Mutations in a minibinder designed against an actinomycete amidase

The target was an amidase from Actinomycetes, possibly a single domain of the full enzyme, and the binder was a helical protein of 63 residues.

Target sequence: MTELFCNGGAMRGGSLHHNVSAHPFVGTVRTTPSYRFFSVRDEFPALVLDHKAGAAIEGELYDIPLDDIRTAFLPDEPPELELTVVALDDGRSVLGVGLRPGVLEAQPEELIDITYTGSWRRYRGLPTP

Starting binder sequence: DEFERAYRRLNGEDGEEVVRRFARLYRNLGEEEKDEFLELLEEVAEWQRDRRRIEEARRRRRR

A model of the two together, with the target as the first chain:
Amino acid sequence: MTELFCNGGAMRGGSLHHNVSAHPFVGTVRTTPSYRFFSVRDEFPALVLDHKAGAAIEGELYDIPLDDIRTAFLPDEPPELELTVVALDDGRSVLGVGLRPGVLEAQPEELIDITYTGSWRRYRGLPTP
Amino acid sequence: DEFERAYRRLNGEDGEEVVRRFARLYRNLGEEEKDEFLELLEEVAEWQRDRRRIEEARRRRRR
Repeated sequence: MTELFCNGGAMRGGSLHHNVSAHPFVGTVRTTPSYRFFSVRDEFPALVLDHKAGAAIEGELYDIPLDDIRTAFLPDEPPELELTVVALDDGRSVLGVGLRPGVLEAQPEELIDITYTGSWRRYRGLPTP
Repeated sequence: DEFERAYRRLNGEDGEEVVRRFARLYRNLGEEEKDEFLELLEEVAEWQRDRRRIEEARRRRRR
């Protein structure tokens, strides 16, 4: 079991929530104020670590087996994202996904900076659980 | 260190901080969990590299 930070479609109300919904919901959490946040083609969000231009980004934390991350969660993640460690504002470091290095520079036309929203739920209007 | 500088120019310096965060997460695990975590990371890294390779090949075919 480990903690997984979800900031996009796997959150409650999102289209990928079924990949985590069988596991304990720990709570709504926020990152440290060190993450830029992007919409990729308005299909999914992406975190980018940036201590100067970042903000605190809202997400959901789940207690999930490591094997389920590999077999259920990650296969549905798009190729622009990769497994990373996310720093939470409570001092914890947890698994999550972020933008693969180089994608921002290679595909800028596909990305919209949505850091000001602080939340994929707010940006996309996902149902409040 | 010329390689490290070239890597950072393309990917930024976030790579080192991410690696340190993985290491911190790892150190806080129990001994049995540490072994499981390392095995999972190796499998996930190999799997993610394969996905990127396949997607890049498909994008080249579409061009």

The site comprised a helical stretch of the target around Leu66 to Pro75, strands bearing Leu49, Leu81 to Ala87 and Ser93 to Leu95, and neighbouring loops. All structures were computed rather than measured, and each effect reflects a model's rating of the predicted interface. Every mutant was compared with the template, the best design up to that point. Mutated residues always belong to the binder. The starting design could not be placed on the target with confidence, so its residues had no reliable contacts.

The first mutant carried tyrosine in place of Arg59, near the end of the binder's third helix. No effect on affinity was expected. Exchanging a positive charge for an aromatic ring left the pose unresolved, and the template was retained.

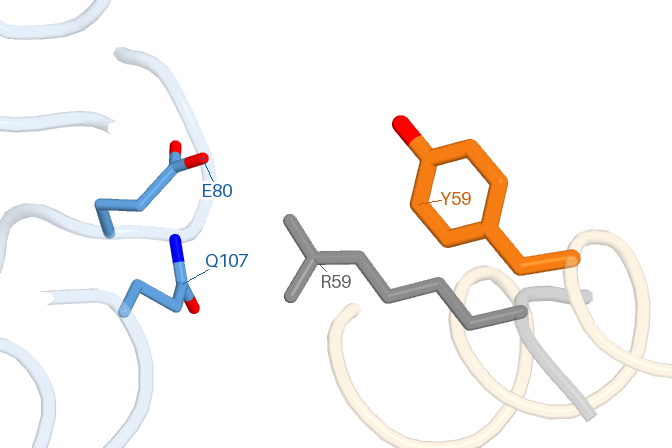
Tyrosine in place of Arg59 with target Glu80 and Gln107, showing the old side chain in gray, the new one in orange and target residues in blue. The close-ups each come from a single predicted structure, whose polar contacts are dashed; the text follows the consensus of the predictions, so the two can differ.

With alanine in place of Leu40, earlier in the same helix, the binder was predicted to underperform the template. The pose remained uncertain, although the loss of hydrophobic surface offered a possible explanation.

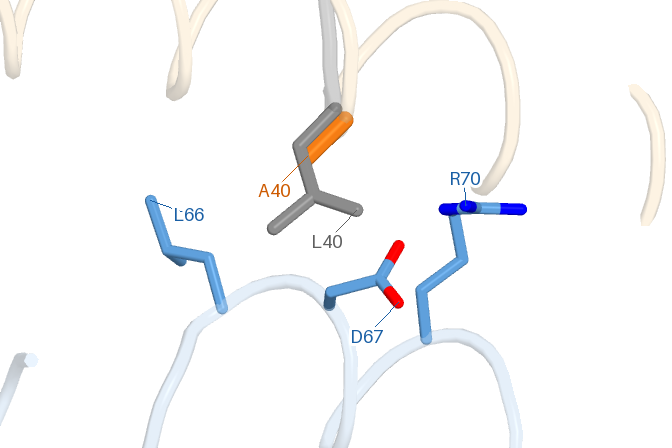
Alanine in place of Leu40, with target Leu66, Asp67 and Arg70.

When asparagine was put in place of Phe22, in the second helix, the binder was predicted to bind less well. A large nonpolar ring had become a short amide that forms helices poorly, but without a dependable pose neither property could be singled out.

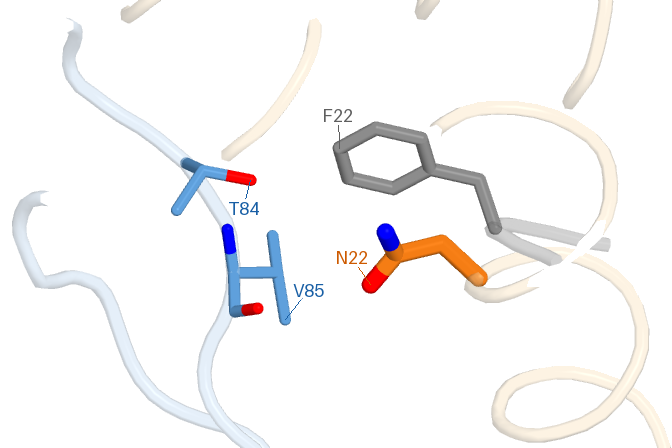
Asparagine in place of Phe22, with target Thr84 and Val85 and the old binder overlaid on the new pose.

Histidine in place of Arg59 was then examined. As with tyrosine, no change in affinity was predicted and no clear pose emerged, suggesting that this side chain mattered little in the starting design.

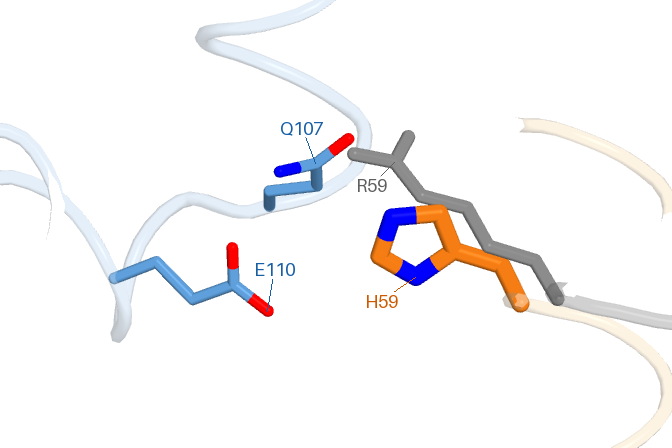
Histidine in place of Arg59, with target Gln107 and Glu110 and the old binder overlaid on the new pose.

With valine in place of Arg21, in the second helix, the binder appeared in the model to fall short of the template. Valine lacks the reach and hydrogen-bond donors of arginine, though no trustworthy contacts were available to test that explanation.

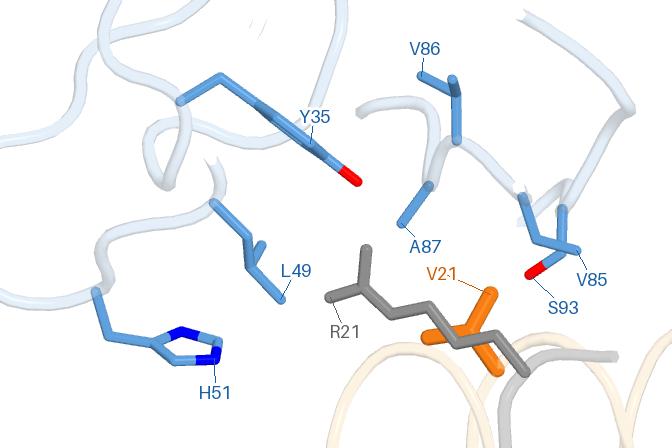
Valine in place of Arg21, with target residues including Tyr35, Leu49, Val85 and Ser93.

If aspartate stood in place of Leu25, one turn further along, the binder was expected to bind worse. Its placement was again uncertain. The charge may have been unwelcome on the helical face shared with Phe22.

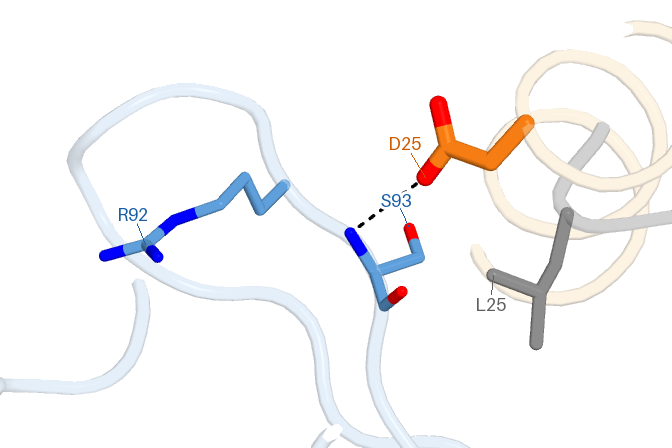
Aspartate in place of Leu25, with target Arg92 and Ser93 and the old binder overlaid on the new pose.

For isoleucine in place of Leu41, in the third helix, the predicted effect on affinity was negligible. The model did locate this mutant on the target, with Ile41 just grazing Leu83, but the exchange of similar hydrophobic side chains was not carried forward.

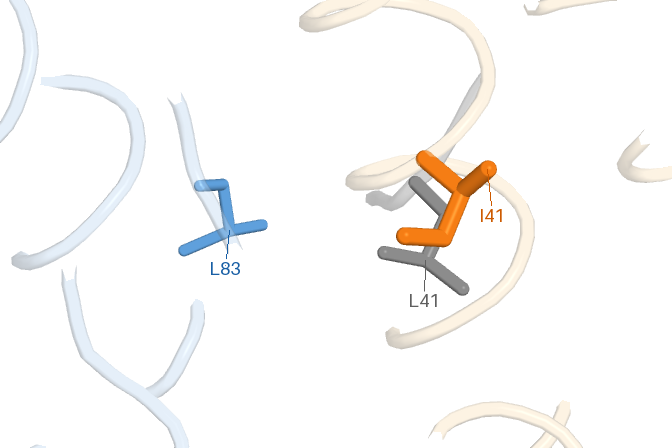
Isoleucine in place of Leu41, with target Leu83.

With phenylalanine in place of the loop residue Asn11 and glutamine in place of Phe22, the binder was predicted to match the template. No reliable pose resulted. Glutamine, longer and more helix-compatible than asparagine, may have been better tolerated, or Phe11 may have offset a loss.

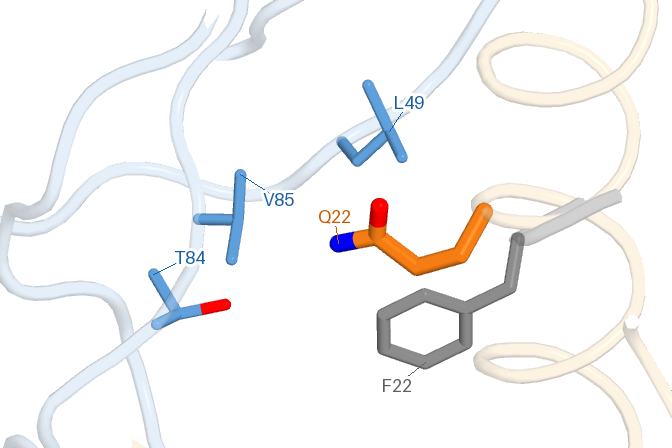
Glutamine in place of Phe22, with target Leu49, Thr84 and Val85 and the old binder overlaid on the new pose.

When the third helix received phenylalanine in place of Gln48 and isoleucine in place of Glu55, weaker binding was predicted. Both mutations made polar positions hydrophobic, but their effects could not be separated and the pose stayed unsettled. The starting design remained the template.

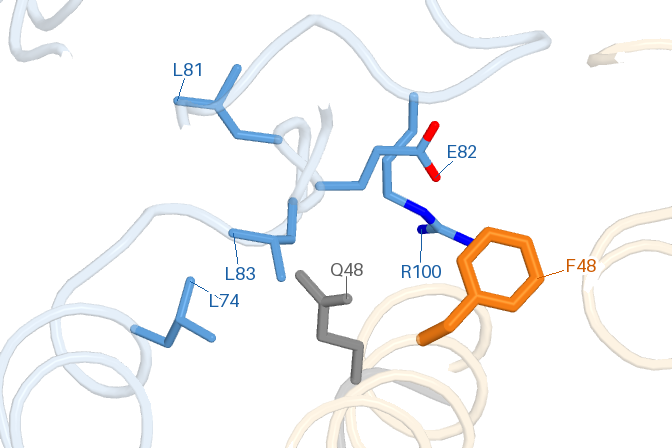
Phenylalanine in place of Gln48, with target Leu74, Leu81, Glu82, Leu83 and Arg100.

Threonine in place of Val18, in the second helix, exchanged a methyl group for a hydroxyl. The predicted effect on affinity was strongly beneficial, and this mutant became the template. The binder now had a defined pose, with its second helix against the target's strands and its third reaching Leu66 and Arg70. Thr18 itself only brushed target Thr84, so its contacts did not explain the size of the gain.

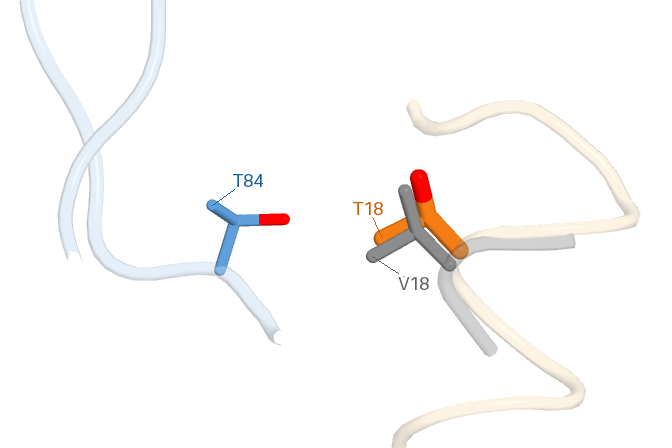
Threonine in place of Val18, with target Thr84.

With serine in place of Thr18, and its light contact with target Thr84, the binder was predicted to underperform the new template. Ser18 made no persistent contact. Binder Glu17 also stopped packing against target His51, while Glu36 and Leu40 lost target Leu66. Since threonine surpassed both valine and serine, the position seemed to favor a branched shape and a hydroxyl together.

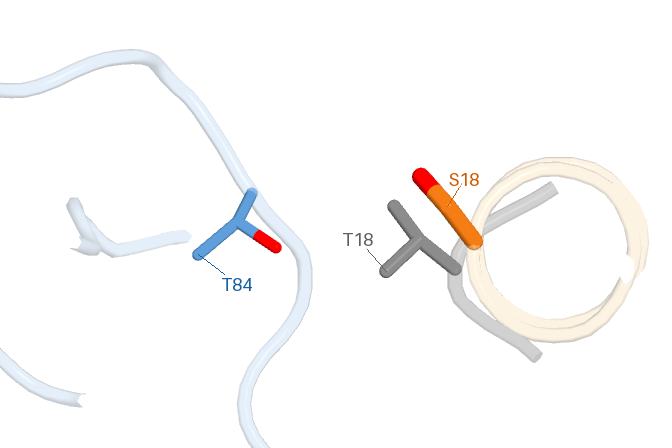
Serine in place of Thr18, with target Thr84.

Phenylalanine was next put in place of Arg21, which lay against target Leu49 and Val85 and hydrogen-bonded to Tyr35 and the Val85 backbone. The mutant was expected to bind far worse, and it lost the defined pose. A rigid ring could offer nonpolar surface but presumably could not replace those hydrogen bonds.

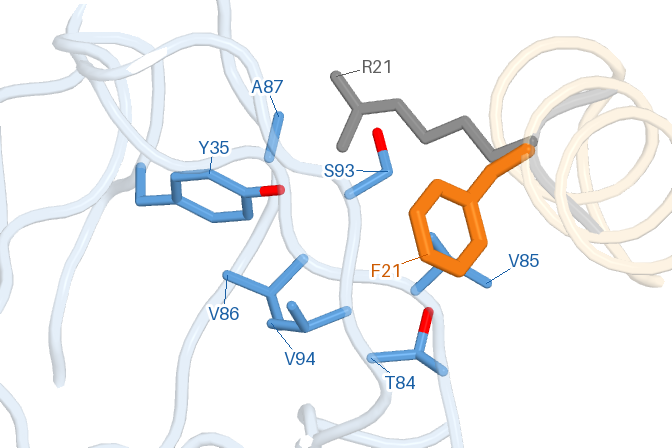
Phenylalanine in place of Arg21, overlaid on the earlier pose, with target residues including Tyr35, Val85 and Ser93.

Tyrosine in place of Arg21 presented a ring with a hydroxyl to the same target residues. The predicted effect was strongly detrimental, again leaving no dependable pose. A lone hydroxyl was apparently no substitute for a charged guanidinium group on a flexible chain.

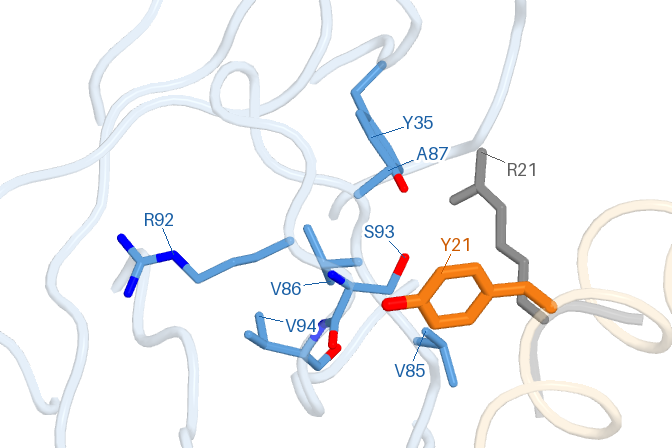
Tyrosine in place of Arg21, overlaid on the earlier pose, with target residues including Tyr35, Val85, Arg92 and Ser93.

Another mutant combined glutamine in place of Glu13, a loop residue resting on target Pro101, with aspartate in place of Glu36, which met target Leu66 from the third helix. It was predicted to match the template and was not adopted. Gln13 still touched Pro101, whereas the shorter Asp36 had no steady partner, and binder Arg59 lost a hydrogen bond to target Gln107. The lost interactions were probably peripheral.

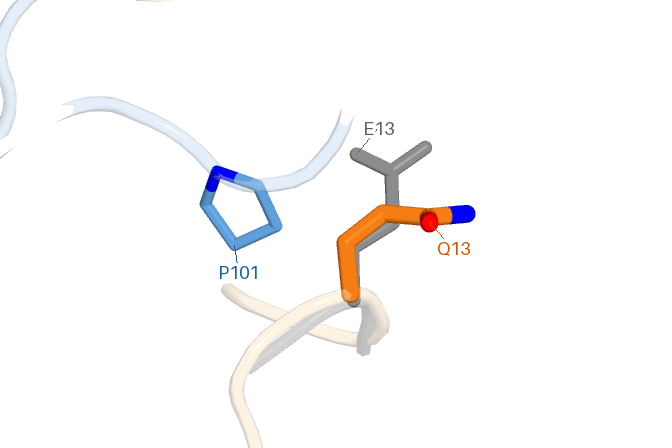
Glutamine in place of Glu13, with target Pro101.

Arginine was then put in place of Glu17, a second-helix residue that packed against target Leu49 and His51 and hydrogen-bonded to the latter. Binding was predicted to be much worse, and the binder could no longer be placed reliably. The charge reversal probably removed an acceptor for His51 and brought a second positive charge close to binder Arg21.

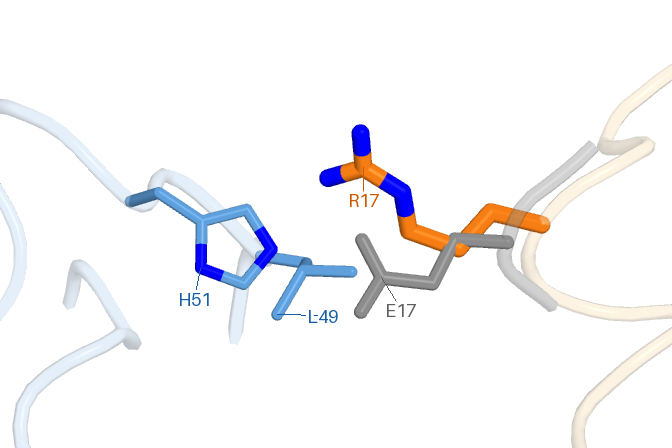
Arginine in place of Glu17, with target Leu49 and His51.

Proline in place of Arg21 altered the residue bridging target Tyr35, Leu49 and Val85. Its computed effect on affinity was severely detrimental, and the pose was lost. Proline tends to break helices, but the losses with valine and both aromatic residues suggested that the absence of arginine also mattered.

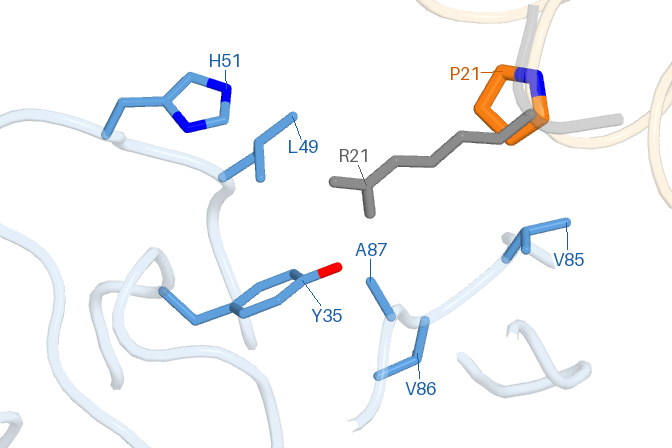
Proline in place of Arg21, with target residues including Tyr35, Leu49, His51 and Val85.

Leucine in place of Asn11, which had no lasting target contact, was paired with phenylalanine in place of Leu40, which lay against target Leu66 and Arg70. The binder was predicted to outbind the template by a wide margin, and both mutations were carried forward. Leu11 remained without a steady partner, while Phe40 kept the old contacts and added target Ile69, Leu83 and Leu95. Binder Val44 now packed against Leu83, Gln48 hydrogen-bonded to the Leu83 backbone, and Asp14 no longer sat near the like charge of target Glu82. Fuller occupation of a hydrophobic patch was a plausible cause, consistent with the earlier alanine result, although neither mutation was tested alone.

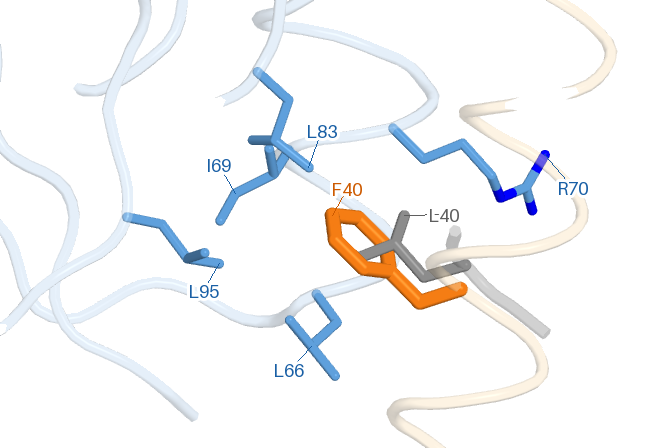
Phenylalanine in place of Leu40, with target Leu66, Ile69, Arg70, Leu83 and Leu95.

Methionine was put in place of Phe22, which rested on target Leu83, Thr84 and Val85. The mutant was expected to bind better and became the template. Met22 kept Thr84 and Val85 but exchanged Leu83 for Leu95. Binder Arg21 gave up Tyr35, Leu49 and its hydrogen bond to the Val85 backbone, instead packing against Ala87 and hydrogen-bonding to Ser93. A flexible nonpolar chain may have fitted the strands better than a ring, particularly with Phe40 now also touching Leu83, while retaining the hydrophobic character that asparagine lacked.

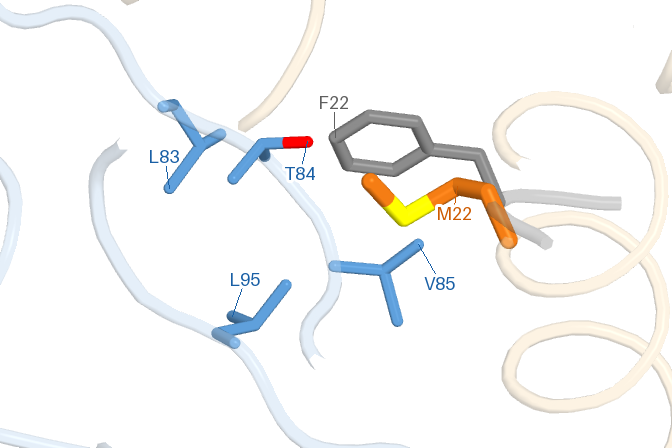
Methionine in place of Phe22, with target Leu83, Thr84, Val85 and Leu95.

This mutant was the best design overall. It differed from the start by Leu11, Thr18, Met22 and Phe40, had a confidently modelled interface, and was predicted to bind far better.

Final binder sequence: DEFERAYRRLLGEDGEETVRRMARLYRNLGEEEKDEFLEFLEEVAEWQRDRRRIEEARRRRRR

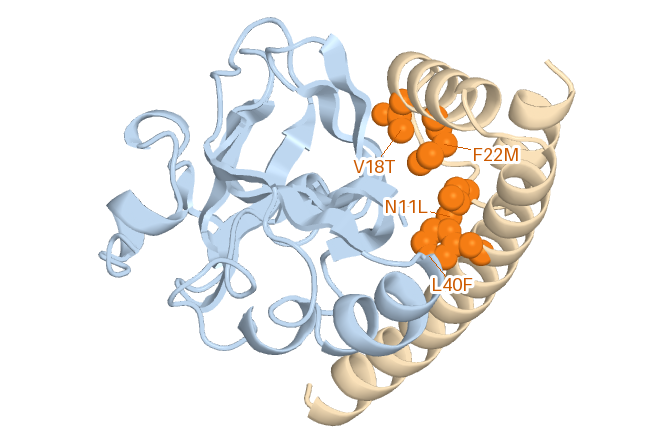
The final complex, with the target in pale blue, the binder in pale orange and side chains differing from the start as orange spheres.

Taken together, the predictions favored a hydrophobic centre covering target Leu66, Ile69, Leu83, Val85 and Leu95. On the binder, this meant a large nonpolar residue such as phenylalanine at position 40, a flexible one such as methionine at 22, and leucine retained at 25, against target Val94 and Leu95. Binder Phe37, Val44 and Trp47 extended this surface from target Leu66 to Leu74 and Pro75, although they were never varied.

Along the target's strands, the predictions favored glutamate at binder position 17 for His51, threonine at 18 beside Thr84 and Val85, and arginine at 21, whose reach appeared to allow alternative hydrogen bonds. At the rim, binder Gln48 and Arg51 bonded to the target backbone between Glu77 and Leu83, while Glu43, Arg52 and Arg59 formed salt bridges with target Arg70, Glu82 and Glu80, respectively. The individual value of these rim contacts was not established, and the latter two arginines also lay near positive charges on the target.

The predictions disfavored a positive charge at position 17, valine or serine at 18, aromatic residues, valine or proline at 21, short polar residues at 22 and 25, alanine at 40, and hydrophobic residues introduced together at 48 and 55.